The site on this Flavobacterium plasmid stabilization system protein posed a problem of mixed chemistry. Its helices and neighbouring strand presented leucines and isoleucines among charged side chains, so a binder had to cover nonpolar surface without leaving polar groups buried and unpaired. The binder was a nanobody, numbered here sequentially along its chain rather than by an antibody convention. All structures and binding changes were computed, and none was checked by experiment.

Target sequence: MNYLIKIRKQALLNIEESAEWYKEKQQGLELKFLKDLNSAIDIISKDPEKFQVRYRDVRIKFLKKFDFGIHYIIDENSIHILAVFHTSRSPLK

Starting nanobody sequence: DVQLVESGGGLVQPGGSLRLSCAASESISDDYSMAWYRQGPGEQRELVAVIFSNDNTGYADSVKGRFTISRDNAKNMVYLLMSNLRPEDTAVYYCNRGLSRPWGQGTQVTVSS

Computed backbone of the complex, before any changes:
């Protein structure tokens, strides 16, 4: 399965806000966050059905090094990244 | 989909400089962050630099102080100015919208005597 990754505008804004927050806390931390995020998106692109559906068709992949979840859907040959949310306020059940 | 075409690579001596360019087929202004990645032979592709929609930037530790990402939204261009190049900077360099796929052809940078 060779999926096209599409990051929706709201998810991009989530990513930018979070990266800016990390940069303000410590220069360089924002790129570490983005590297962890990129690794997770790469995993999703290779096996998007691996992660549990949570609501409607939305699945969540958690980052390894940062407490964030990637919310996405699968739509034929595309994966749409809908949101990137911090997990401390919205724990999975 | 936006198409991104990388250019400006080449052979350069250690300590030299290059400016990579990324031409976008559509506007890259307020809607997207832009990034440069690189992939050396047999290596995983790595994020090198990012520029966000508000023009804030981020850099990998290996290139901090040597590389500068910038963009010109009026021309739909993203640039990577590379200075003080080292052999370990040898890679194919790719421009992309944040973390989106697909990847383009990239542009080869070779740093060698």
């Amino acid at each position: 399965m060779n999926y096209l990754i599409k990051i929706r505008k709201q998810a991009l804004l989530n990513i930018e806000e979070s990266a800016e927050w990390y940069k303000e806390k410590q220069q360089g931390l924002e790129l570490k966050f983005l590297k962890d995020l990129n690794s997770a998106i790469d995993i999703i692109s290779k096996d998007p059905e691996k992660f549990q559906v949570r609501y409607r068709d939305v699945r969540i992949k958690f980052l390894k090094k940062f407490d964030f979840g990637i919310h996405y859907i699968i739509d034929e040959n595309s994966i749409h990244i809908l949101a990137v949310f911090h997990t401390s306020r919205s724990p999975l059940k | 989909d936006v198409q991104l075409v990388e250019s400006g690579g080449g052979l350069v001596q250690p300590g030299g400089s290059l400016r990579l360019s990324c031409a976008a087929s559509e506007s890259i202004s307020d809607d997207y962050s832009m990034a440069w990645y690189r992939q050396g032979p047999g290596e995983q592709r790595e994020l090198v630099a990012v520029i966000f929609s508000n023009d804030n930037t981020g850099y990998a530790d290996s290139v901090k102080g040597r590389f500068t990402i910038s963009r010109d939204n009026a021309k739909n261009m993203v640039y990577l100015l590379m200075s003080n190049l080292r052999p370990e900077d040898t890679a194919v360099y790719y421009c992309n919208r944040g973390l989106s796929r697909p990847w383009g052809q990239g542009t080869q940078v070779t740093v060698s005597s």

The first design carried L99W in CDR3 and was predicted to improve binding. The starting nanobody had no reliable placement on the target, whereas W99 settled against target L12, I15, L34, L37 and I41. The broad indole ring probably covered this aliphatic patch more fully than leucine could. This design became the running best.

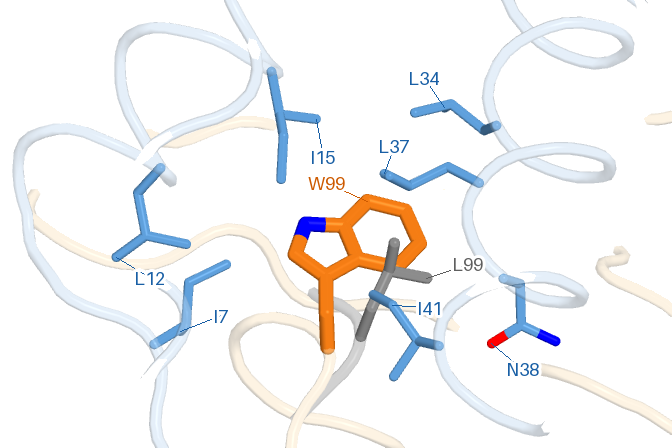
L99W among target I7, L12, I15, L34, L37, N38 and I41, with the old side chain gray, the new one orange and target residues blue. Here and below, any dashes link polar atoms that lie close in one sampled model; the text goes by what most predictions agree on, which may be fewer bonds.

With S53N in CDR2, predicted affinity was lower. S53 had hydrogen bonded to target E16 through both backbone and side chain, and the variant had no dependable binding orientation. The longer amide may have been unable to reproduce the close geometry of the hydroxyl. Serine was retained.

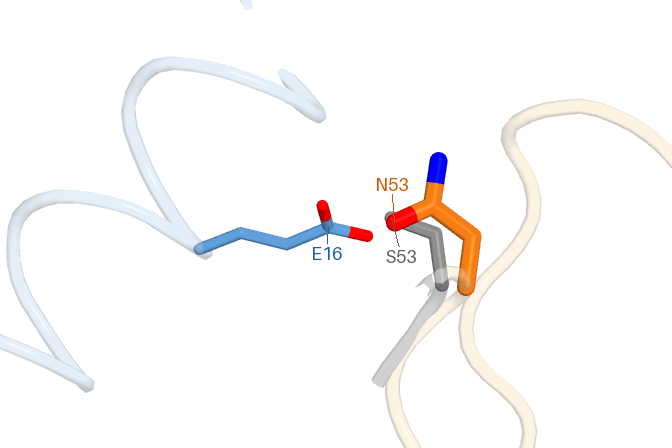
S53N beside target E16.

The CDR2 edit F52V was computed to be strongly unfavorable and was discarded. F52 had rested on target E16, A19 and L34, but with valine the nanobody could no longer be placed with confidence. Valine preserved the nonpolar character yet presumably lacked the reach to span these helical residues.

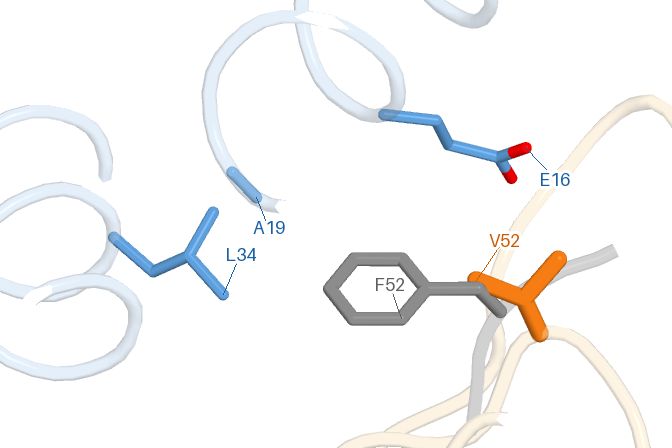
F52V, laid onto the earlier design's pose, with target E16, A19 and L34.

T57W, also in CDR2, left predicted binding essentially unchanged. Both residues hydrogen bonded to target K23 through their own backbone, which likely explained the indifference to side-chain size. The indole added no contact, and binder V50 lost its packing on target L34. The running best kept T57.

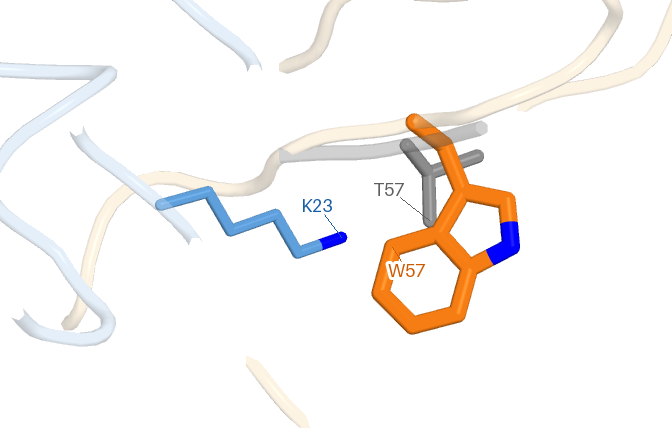
T57W beside target K23.

The design with G58S in CDR2 came out far ahead in the prediction. Glycine had only grazed target E30 and L31, whereas serine packed against both and hydrogen bonded to E30. A small hydroxyl side chain apparently filled the gap while giving the carboxylate a partner. Elsewhere, binder R101 gained packing on target I41, while binder D31 and V50 lost theirs on target K9 and L34, respectively. The running best now contained L99W and G58S.

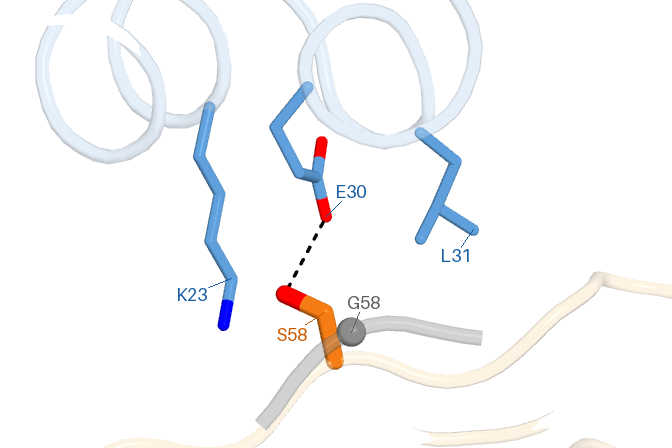
G58S with target K23, E30 and L31.

Predicted affinity stayed about the same with F52W. Tryptophan covered target E16, A19 and L34 just as phenylalanine had. Together with the valine result, this suggested that the position needed a broad side chain but gained nothing from a second ring. F52 remained.

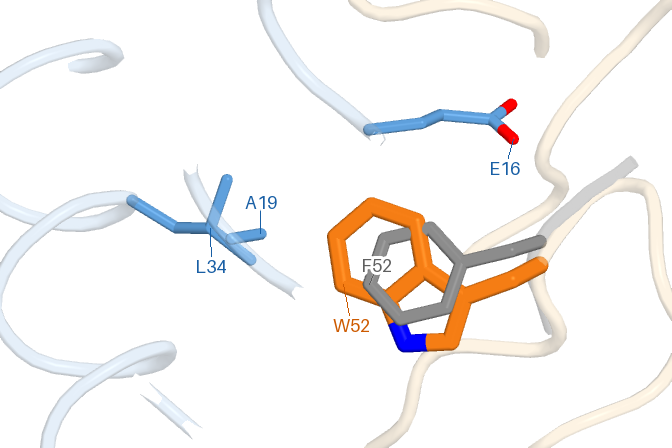
F52W against target E16, A19 and L34.

S100E in CDR3 was predicted to improve binding. Serine had scarcely reached target I5 and I7, while glutamate lay along I5, K6 and I7 and hydrogen bonded to the backbone of I7. No salt bridge to K6 appeared, so reach and hydrogen bonding were likelier explanations than charge pairing. Binder W99 shifted from target I7 toward L12 and L37, binder D31 regained packing on target K9, and binder R101 left target I41. S100E joined the running best.

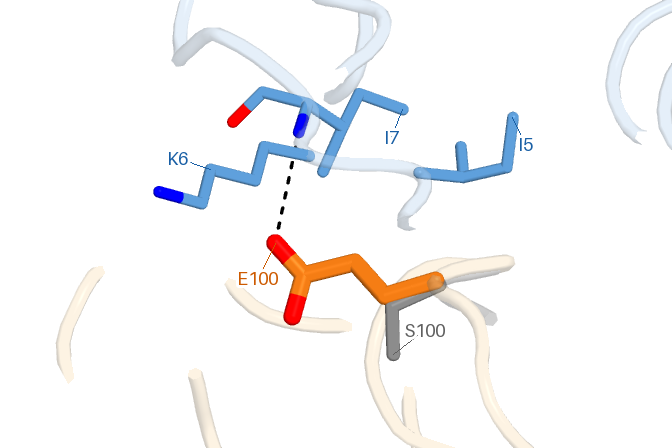
S100E along target I5, K6 and I7.

Predicted binding was reduced by P102K in CDR3. Proline had packed on target L4, but lysine made no lasting contact. A compact, rigid ring probably suited the leucine better than a flexible, charged chain and may also have steadied the loop. Binder W99 and R101 picked up other contacts, but packing on target K9, L12 and L31 was lost. Proline was kept.

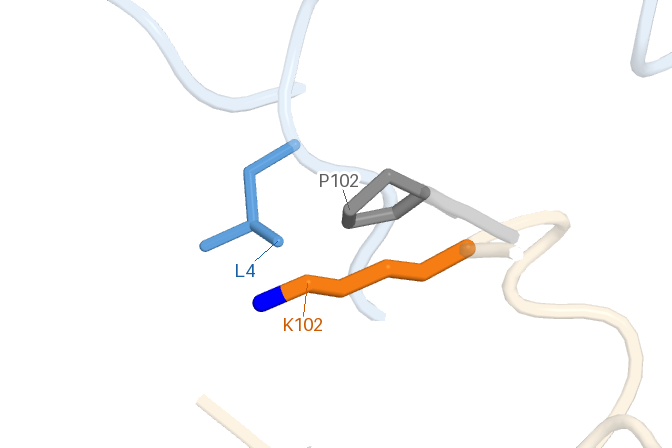
P102K near target L4.

F52Y was computed to be roughly neutral and was not adopted. Tyrosine still covered target E16 and A19 but no longer packed on L34. Binder S58 and W99 also shed some packing, while binder R101 gained target I41. All three aromatic residues thus performed similarly at position 52, pointing to the ring as the useful feature.

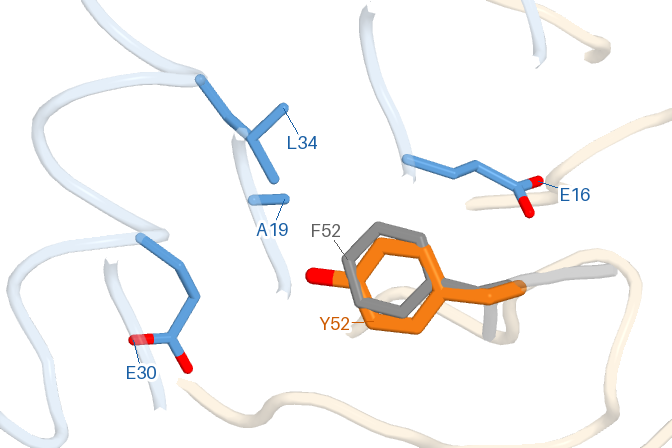
F52Y with target E16, A19, E30 and L34.

The CDR2 design N54I came out level with the running best in the prediction. Asparagine had hydrogen bonded to target E20, and isoleucine formed no persistent contact. That bond apparently contributed little, perhaps because water could replace it. N54 stayed.

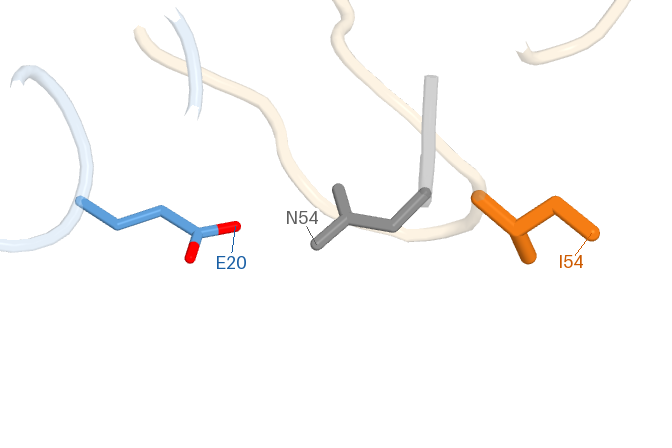
N54I near target E20.

N56R in CDR2 likewise made no clear difference to predicted binding and was set aside. Asparagine had only brushed target E20, whereas arginine formed a salt bridge with it. The cost of desolvating the charges and ordering a long side chain may have cancelled the attraction.

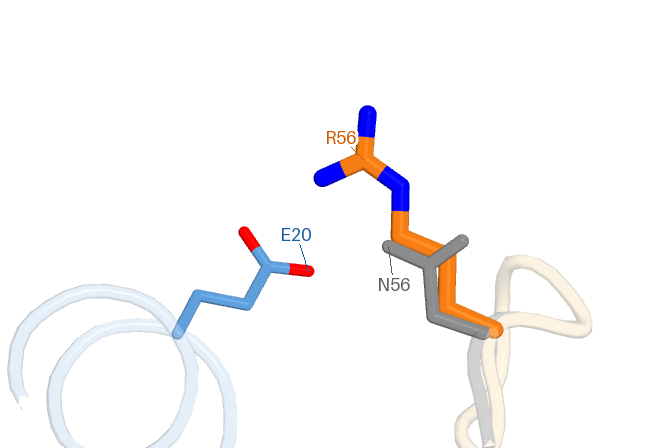
N56R beside target E20.

S33K in CDR1 was predicted to impair binding severely. S33 had hydrogen bonded to target E16 through its backbone and hydroxyl. Despite its complementary charge, lysine held no stable contact with the target, and the only gain was binder W99 packing on target N38. The long, charged side chain probably could not be accommodated so close to the helix. The edit was rejected.

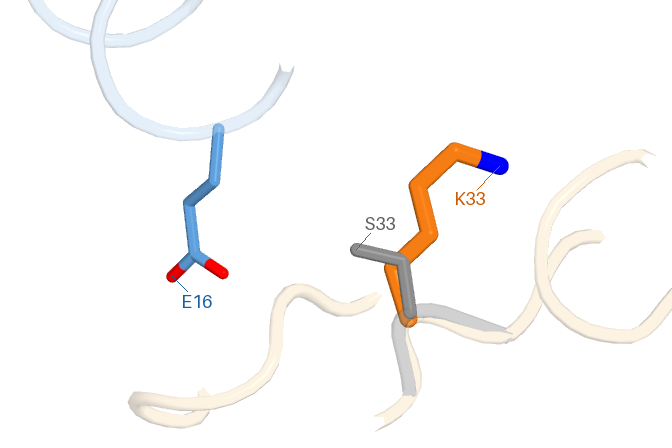
S33K near target E16.

The design with Y32M in CDR1 fell behind in the prediction. Tyrosine had packed on target L12, which methionine hardly reached. Binder W99 also moved off target L34 and L37 toward I7, and binder E100 lost target I5. The ring may therefore have supported the placement of CDR3 as well as covering L12. Y32 was retained.

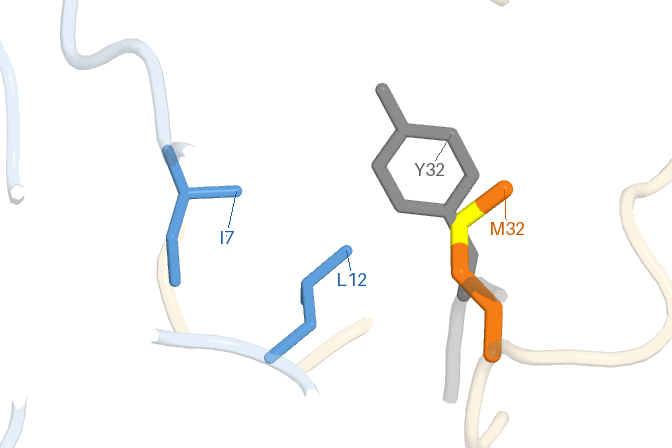
Y32M with target I7 and L12.

Predicted binding was about the same after G98S in CDR3. Serine, like glycine, made only glancing contact with target I7 and L12, and binder W99 lost its packing on L12. The hydroxyl found no hydrogen-bond partner on the target, which plausibly explained the lack of benefit. Glycine stayed in the running best.

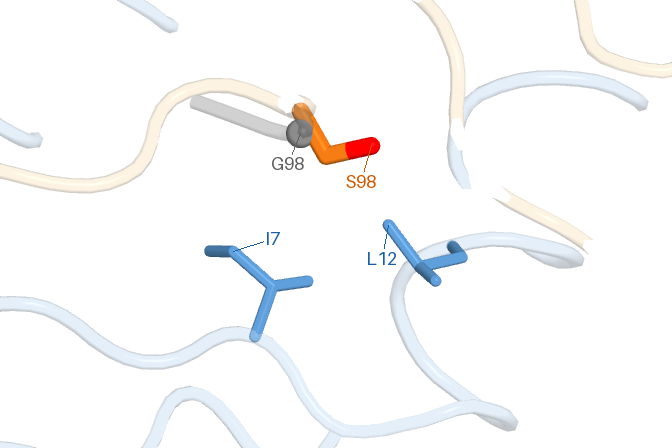
G98S near target I7 and L12.

G98E was also computed to be neutral and was not carried forward. Glutamate merely skimmed target I7, L12 and N38. Binder W99 and R101 gained packing on target I7 and I41, respectively, while binder F52 left target E16 and binder D31 lost both its packing and its salt bridge with target K9. These shifts may have offset one another.

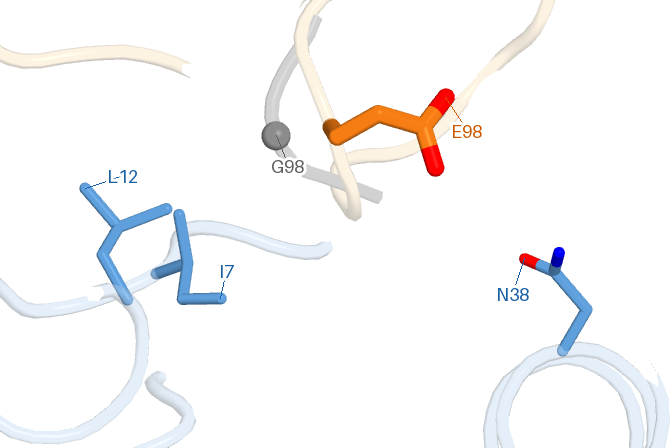
G98E near target I7, L12 and N38.

With D31Y in CDR1, predicted affinity was essentially unchanged. Aspartate had both packed and formed a salt bridge with target K9, and tyrosine preserved only the packing. As with G98E, the ion pair appeared dispensable. The running best kept D31.

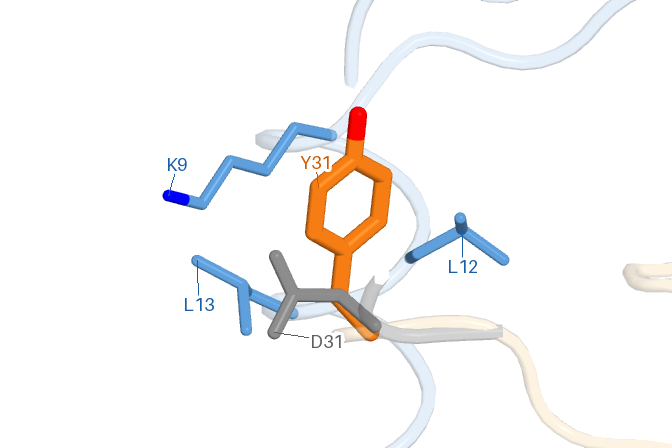
D31Y with target K9, L12 and L13.

S33N had no clear effect on predicted binding and was not adopted. Asparagine gave up both of serine's hydrogen bonds to target E16 and only lightly touched L12. Binder S53 also lost its backbone bond to E16, while binder W99 gained packing on target N38. The contacts did not explain this tolerance, but it implied that lysine's penalty arose from length or charge rather than from the lost bonds alone.

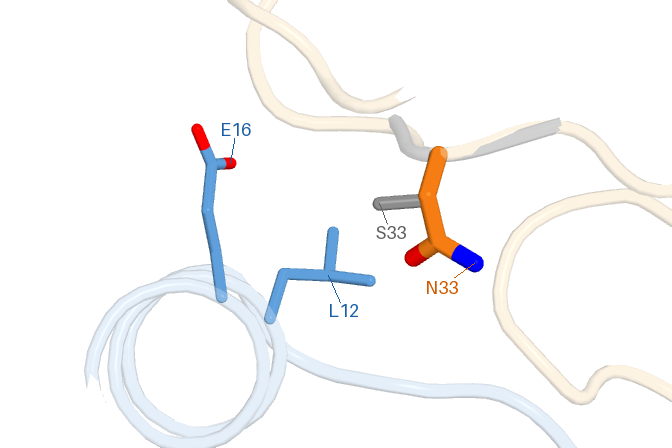
S33N with target L12 and E16.

The best design overall combined L99W, G58S and S100E. It came out far ahead of the starting nanobody in the prediction, with a confidently modelled interface.

Final nanobody sequence: DVQLVESGGGLVQPGGSLRLSCAASESISDDYSMAWYRQGPGEQRELVAVIFSNDNTSYADSVKGRFTISRDNAKNMVYLLMSNLRPEDTAVYYCNRGWERPWGQGTQVTVSS

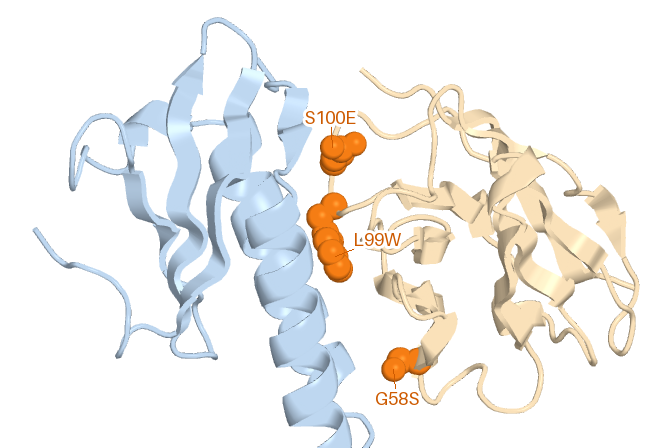
The whole final complex, with the target pale blue, the binder pale orange and side chains that differ from the start as orange spheres.

Taken together, the predictions favored tryptophan at binder position 99 over the patch formed by target L12, I15, L34, L37 and I41, an aromatic ring at 52 against target E16 and A19, and tyrosine at 32 on target L12. They favored small hydroxyl side chains close to the helical glutamates, with binder S53 at target E16 and binder S58 at target E30. Along the strand, they preferred binder E100 reaching the backbone of target I7 and binder P102 against target L4. Binder R101, which bonded to target I5, N38 and D42, and the framework residues Y37 and L47 also lay in the modelled interface but were never varied.

The substitutions tried at binder positions 31, 54, 56, 57 and 98 made little predicted difference, even when a salt bridge was made or broken. The changes to avoid, according to the predictions, were shrinking F52 to valine, replacing Y32 with methionine, lengthening S53 to asparagine, and placing lysine at 33 or 102.